The target is a GGDEF domain-containing protein from unclassified Theionarchaea.

Target sequence, possibly a single domain of the protein: MVIALDLDKFGDLTRKMGWTEYSPNPVTRYLSHAVADFAEIHQATILYGLDVERGTEEAQLYCSHPDMDAIVTDLETMRREIRNLSETTLSVGIAHITPDVPVKALKDFHLAKKALKESKRKGRIVVL

Starting minibinder: MDIEEKLEDFALELQKSDIGEYEEIYSAKRKKIRKDKDLSPKEKRELLRDAYALYVIFRKARQ

Predicted structure:
Amino acid sequence: MVIALDLDKFGDLTRKMGWTEYSPNPVTRYLSHAVADFAEIHQATILYGLDVERGTEEAQLYCSHPDMDAIVTDLETMRREIRNLSETTLSVGIAHITPDVPVKALKDFHLAKKALKESKRKGRIVVL
Amino acid sequence: MDIEEKLEDFALELQKSDIGEYEEIYSAKRKKIRKDKDLSPKEKRELLRDAYALYVIFRKARQ
């Protein structure tokens, strides 16, 4: 399973609030801790995005043995907390991946990015 | 050329190879991406990020 997550219109939010884009703020500080905790709880590998010192705006994770219901529950919690902290939202795209066939896994990896784009359009977690 | 198509040769080479060759294949792909004059700096960053992600995933699958 590949999970892609991203703060919606975050550049516009930071400009509106007067926050520095490359320093932590309440939203990116929360997301840094939430992603780190999520990775530990679900035995997920952080592929990129986690940045505790600058603040996390996006992340991508890989989970080899996912519990889908637990994962979605925790991601919905992140989405709720982000909405409580700010005017921004968190978009989440999920795709299953077949990692033992690299050429097929490449196609499945791109589905996670597609799912993220659909999440931005629909305003909900998208699983492809 | 679609940016997704730029990684097909990398994925195919990993599929044909043993896990002991993966680090060398990954290093060679990074160099190829960095030297590709048809790619913008943004495209290079995105491809390097995706190549690393795939390398990590495929290594974990073979361990």

All structures and binding outcomes here are computed predictions, and none comes from an experiment.

Q: The starting design is the first reference, meaning the best design so far. What happens on changing leucine 12 to alanine in its first helix?

A: The mutant ranks lower, so the reference stays. The binder's Leu12 rests against the target's Val103, whereas the alanine mutant has no reliably predicted pose. Alanine lacks leucine's branched hydrocarbon end and probably leaves this greasy spot less well covered.

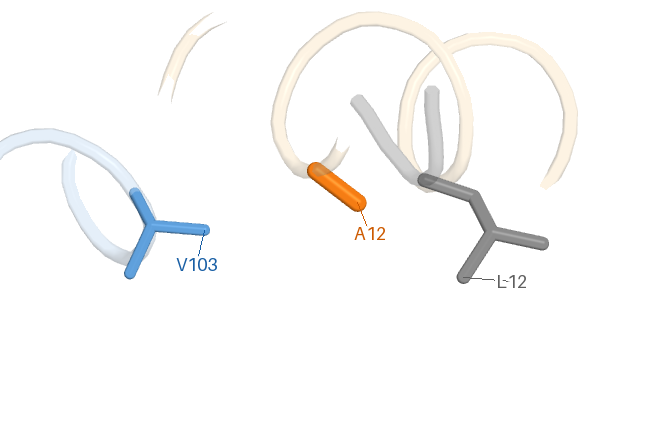
Leucine 12 to alanine near the target's Val103, with the old side chain gray, the new one orange and target residues blue. In every panel, a dashed line is a polar contact in that particular model; only those that persist from model to model count as bonds in the text.

Q: How does changing tyrosine 52 to asparagine, in the binder's third helix, affect the design?

A: It is predicted to bind more tightly and becomes the reference. Both side chains only graze the target's Leu47, so the contacts do not explain the gain. A small polar amide may simply be easier to accommodate at the interface edge than a large ring.

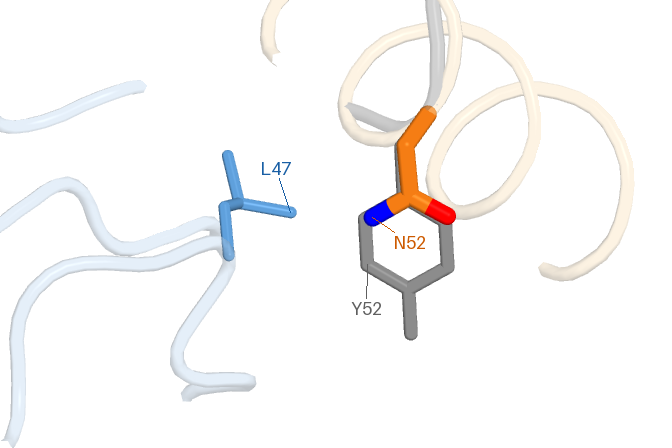
Tyrosine 52 to asparagine, with the target's Leu47.

Q: With Asn52 in place, what comes of changing glutamate 8 to leucine in the first helix?

A: The ranking is about the same, and the change is not kept. Glu8 just brushes the target's Leu106, while leucine settles against both Val103 and Leu106. The binder's Ile57 also picks up the target's Pro99. Hydrocarbon suits these nonpolar neighbors, but the added contact brings no clear predicted benefit.

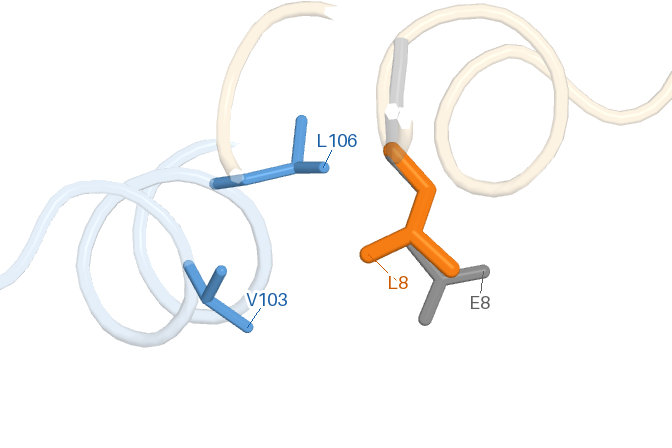
Glutamate 8 to leucine, with the target's Val103 and Leu106.

Q: What about isoleucine 3 to leucine, near the start of the same helix?

A: This is predicted to be tolerated, with no real gain, so Ile3 stays. In the reference it leans on the target's His110, but leucine finds no lasting partner. Elsewhere, the binder's Arg49 gains a hydrogen bond to the target's Tyr48, and Ile57 meets Pro99. Either the lost contact matters little or these gains offset it.

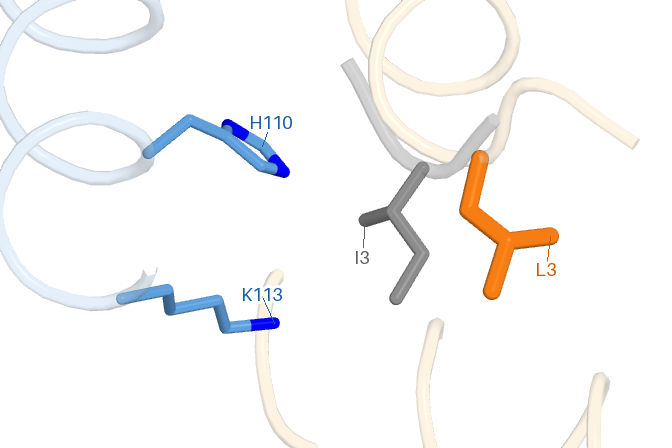
Isoleucine 3 to leucine, with the target's His110 and Lys113.

Q: How does the design respond to changing lysine 60 to isoleucine, near the end of the third helix?

A: The mutant is predicted to bind far more weakly and is dropped. Lys60 lies against Thr45 and Tyr62 on the target's strands, and with isoleucine no dependable pose emerges. Lysine offers a flexible hydrocarbon stem with a charged tip that can stay in water. A stiffer, branched side chain may be harder for this reference to accommodate.

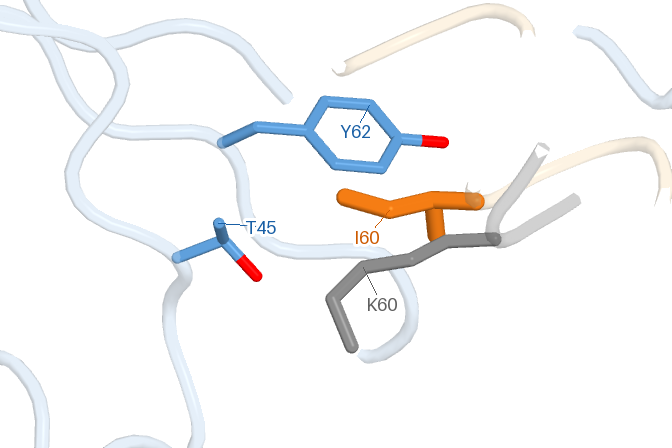
Lysine 60 to isoleucine, with the target's Thr45 and Tyr62.

Q: And lysine 60 to tyrosine?

A: It ranks far lower, so Lys60 remains. Tyrosine keeps neither the Thr45 nor the Tyr62 contact and finds no steady replacement. The binder's Ala11 loses the target's Pro102 and Leu106, and Gln15 loses Pro102. In the third helix, Ile57 now meets Pro102, Phe58 meets Val103 and Ala61 meets Tyr62. This suggests that the whole binder shifts, perhaps because the ring does not fit where lysine lay.

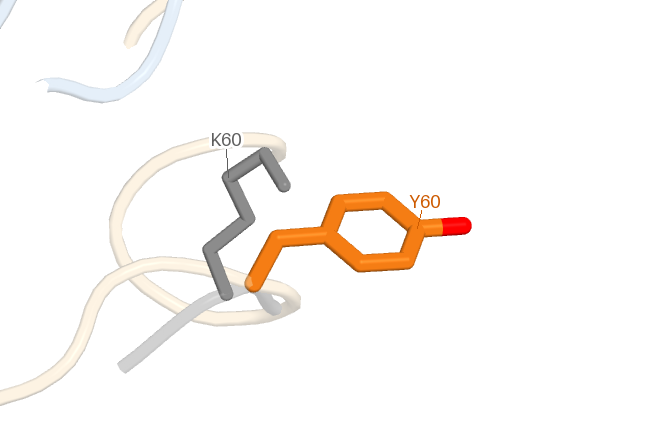
Lysine 60 to tyrosine, with the old binder superimposed on the new pose and no target residue near enough to draw.

Q: What follows from changing both glutamate 4 to histidine and alanine 11 to glycine in the first helix?

A: The pair is predicted to be very damaging, and neither change is kept. Glu4 lies against the target's Leu106, Lys107 and His110, while histidine instead forms a hydrogen bond to Lys113. Ala11 nestles among Pro102, Val103 and Leu106, but glycine only skims Val103.

The binder's Gln15 also loses Pro102 and its hydrogen bond to the Val103 backbone. Val56 leaves Leu47, as Ile57 gains Pro102 and Phe109 and Phe58 gains Val103. Glycine removes a methyl group and tends to loosen helices, while histidine removes a negative charge near basic residues. Either could contribute.

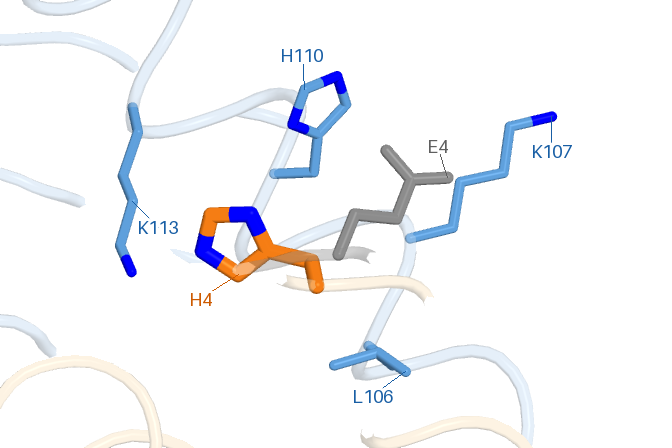
Glutamate 4 to histidine, with the target's Leu106, Lys107, His110 and Lys113.

Q: What does glutamate 4 to aspartate do on its own?

A: The mutant is predicted to bind worse, leaving the reference as it is. Aspartate touches the target's His110 and forms a hydrogen bond to it, but gives up Leu106 and Lys107. The charge is the same and the chain is one carbon shorter, so reach seems to matter in this reference.

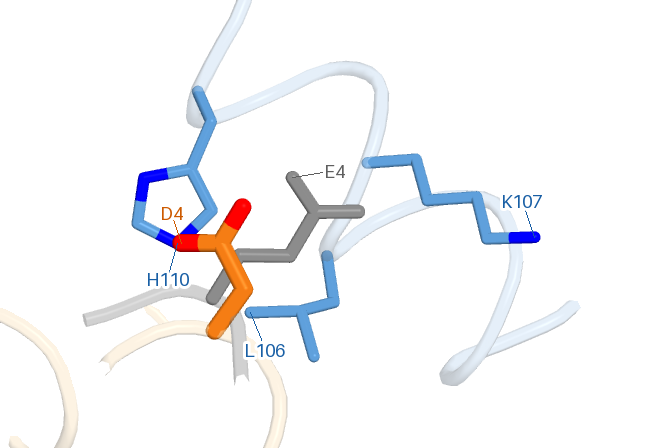
Glutamate 4 to aspartate, with the target's Leu106, Lys107 and His110.

Q: Suppose glutamate 4 to aspartate is combined with phenylalanine 58 to tyrosine in the third helix. What then?

A: This mutant ranks far lower and is set aside. In the reference, Glu4 meets the target's Leu106, Lys107 and His110, and Phe58 sits against Pro102 and Ala105. The mutant has no trustworthy pose. Since aspartate alone costs less, tyrosine probably adds to the harm, perhaps by placing a hydroxyl among nonpolar groups, though it is not tested alone.

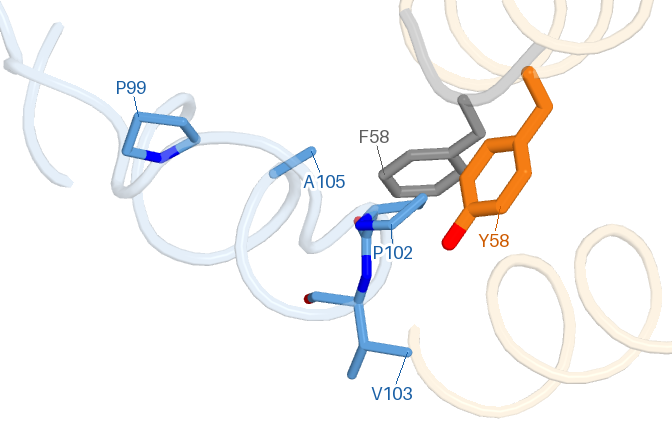
Phenylalanine 58 to tyrosine, with the target's Pro99, Pro102, Val103 and Ala105.

Q: How does alanine 11 to leucine, in the first helix, fare?

A: It is predicted to be advantageous, and the reference now carries Asn52 and Leu11. Alanine touches the target's Pro102, Val103 and Leu106, and leucine keeps Pro102 and Leu106. Its neighbors rearrange: Glu8 gains Val103, Leu12 moves from Val103 to Pro102, and Leu7 loses its packing against Leu106. The Gln15 hydrogen bond switches from the backbone of Val103 to that of Asp100. The larger side chain plausibly buries more of this hydrophobic patch, even with fewer partners.

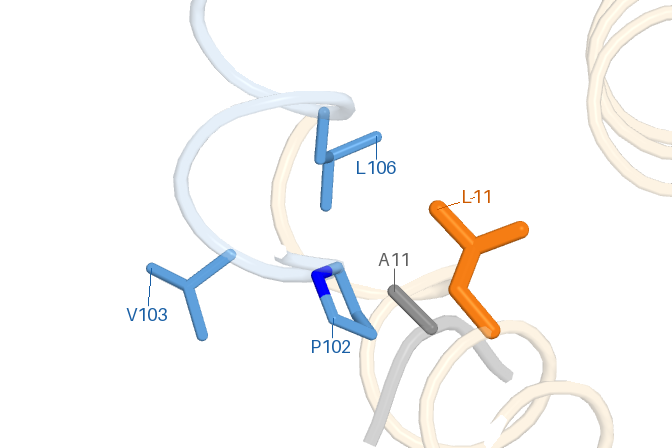
Alanine 11 to leucine, with the target's Pro102, Val103 and Leu106.

Q: What is the effect of then changing leucine 11 to glutamine?

A: It is expected to hurt greatly, so Leu11 stays. Glutamine keeps the target's Leu106, loses Pro102, and forms hydrogen bonds to the backbone of Val103 and Leu106. The binder's Glu4, Leu7 and Leu54 gain contact with Leu106, but Glu8 loses Val103, Leu12 loses Pro102, and Gln15 loses its bond to Asp100. Burying an amide means stripping away its water, and the new hydrogen bonds apparently do not repay that cost.

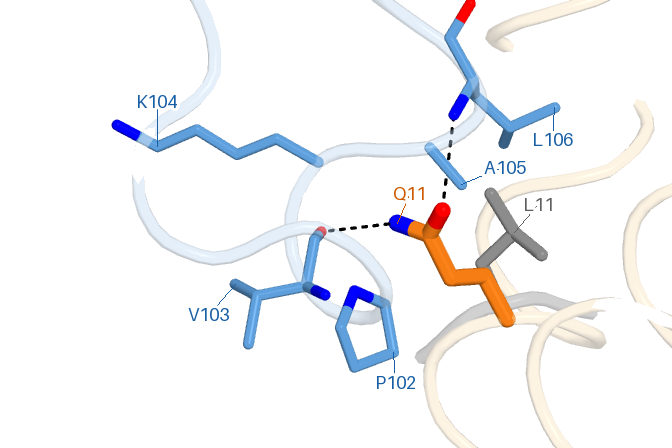
Leucine 11 to glutamine, with the target's residues from Pro102 to Leu106.

Q: One helical turn earlier, what does leucine 7 to tyrosine bring?

A: Binding is predicted to be much weaker, and the change is discarded. Leu7 makes only glancing contact with the target's Leu106, and the tyrosine mutant cannot be placed with confidence. So light a contact does not explain the loss. The ring may crowd the interface or disturb the binder's own helix packing.

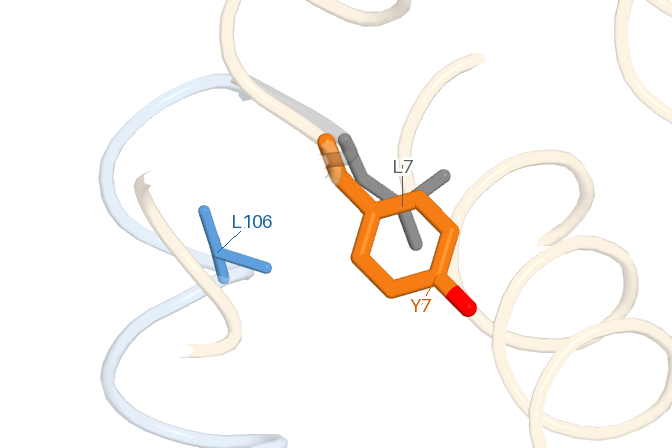
Leucine 7 to tyrosine, with the target's Leu106.

Q: What results from pairing glutamate 8 to leucine with glutamine 15 to histidine, both in the first helix?

A: The mutant ranks higher, and both changes join the reference. Glu8 touches the target's Val103, while leucine covers Pro102 as well. His15 keeps glutamine's contact with Pro102 but not its hydrogen bond to the Asp100 backbone. The binder's Glu4 gains a hydrogen bond to His110, and Leu7 regains Leu106.

Leucine and a flat ring are both plausible partners for proline. Neither can take the credit alone, since Leu8 by itself was neutral in an earlier reference and His15 is never tested separately.

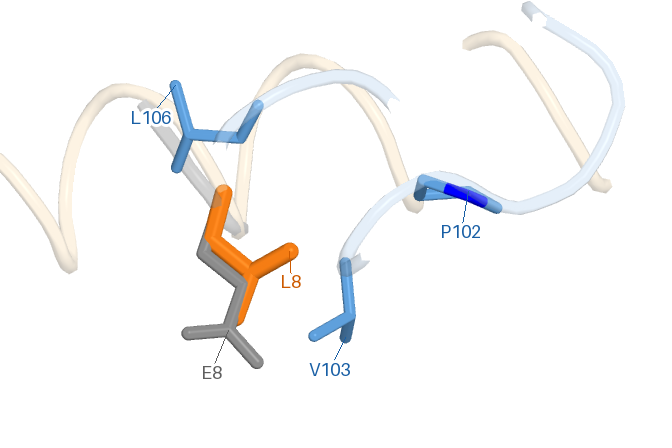
Glutamate 8 to leucine, with the target's Pro102, Val103 and Leu106.

Q: How does lysine 60 to isoleucine play out in this reference?

A: The change is now predicted to be tolerated, though it offers no advantage and is not kept. Lysine here touches only the target's Thr45, while isoleucine touches Thr45 and Tyr62. Its earlier large penalty therefore depends on the rest of the binder. The remodeled first helix may hold the pose well enough to absorb the change.

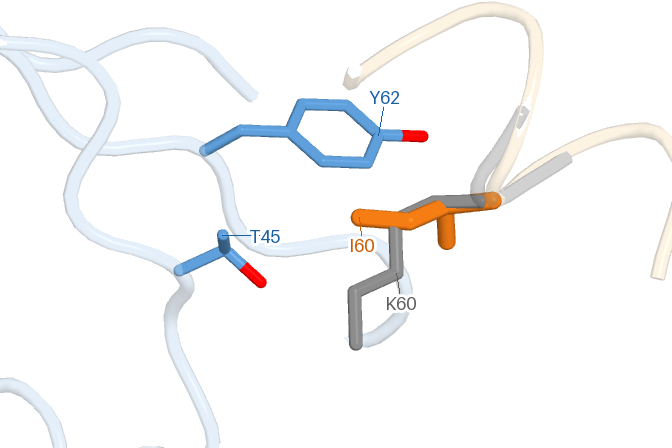
Lysine 60 to isoleucine, with the target's Thr45 and Tyr62.

Q: What happens with isoleucine 57 to phenylalanine in the third helix?

A: The mutant is predicted to bind far worse, so Ile57 is retained. Isoleucine fits among the target's Leu47, Tyr62, Ile97 and Pro99, whereas phenylalanine yields no convincing pose. Both are hydrophobic, which points to size and shape: a broad, rigid ring probably overfills this pocket.

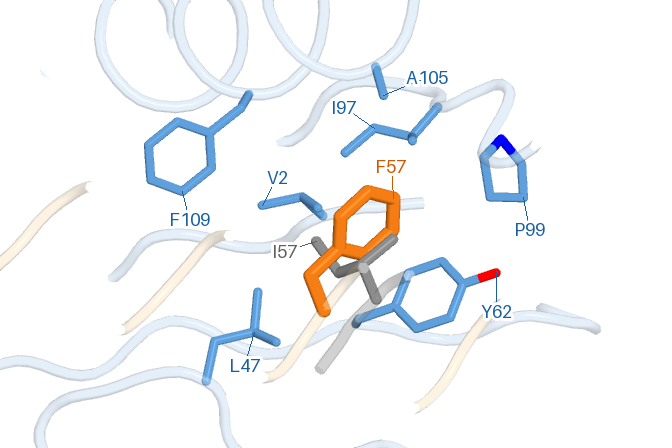
Isoleucine 57 to phenylalanine, with target residues including Leu47, Tyr62, Ile97 and Pro99.

Q: How does the current reference take glutamate 4 to aspartate?

A: The ranking is essentially unchanged, and Glu4 stays. Both acids touch the target's His110 and form a hydrogen bond to it, although the binder's Leu11 loses Leu106 in the mutant. Glutamate no longer lies against Leu106 and Lys107 here, which may be why shortening it costs less than before.

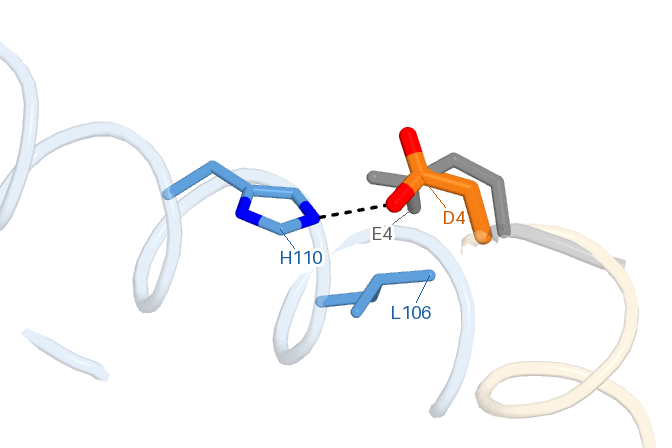
Glutamate 4 to aspartate, with the target's Leu106 and His110.

The best design overall carries Leu8, Leu11, His15 and Asn52. It ranks far higher than the start, and its interface is predicted with confidence.

Final sequence: MDIEEKLLDFLLELHKSDIGEYEEIYSAKRKKIRKDKDLSPKEKRELLRDANALYVIFRKARQ

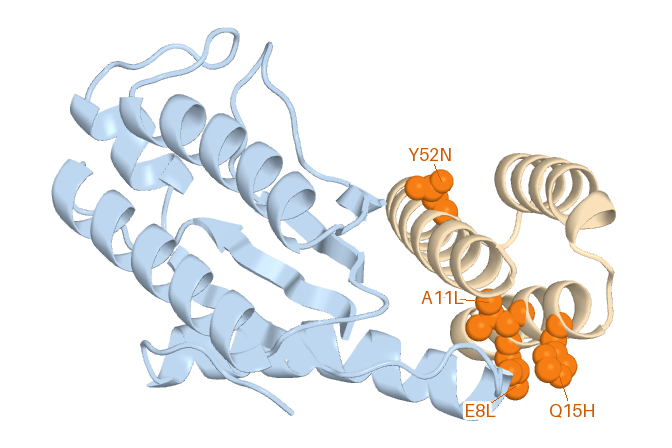
The final complex, with the target pale blue, the binder pale orange and side chains that differ from the start as orange spheres.

The predictions favor a binder that covers the target's Pro102, Val103 and Leu106 with nonpolar side chains from its first helix. Leucine at binder position 11 has the clearest support, alongside Leu7, Leu12 and the pairing of Leu8 with His15. An acid at position 4 suits the target's His110.

In the third helix, they favor a compact, branched Ile57 among the target's Leu47, Tyr62, Ile97 and Pro99, and Phe58 against Pro99, Pro102 and Ala105. Lysine is the more dependable choice at position 60, and asparagine is preferred to tyrosine at 52. The binder's Ala53, Leu54 and Val56 between them cover Leu47 and Phe109, Ala61 meets Pro99, Arg49 meets Tyr48, and Asp50 forms a salt bridge with Lys113, though none of these binder residues is varied.

The predictions disfavor bulky aromatic replacements at binder positions 7, 57 and 60, alanine at 12 and glutamine at 11. Glycine at 11, histidine at 4 and tyrosine at 58 are suspect, but appear only in paired changes. Extra contacts or hydrogen bonds do not guarantee better predicted binding, and a change that is damaging in one reference can be tolerated in another.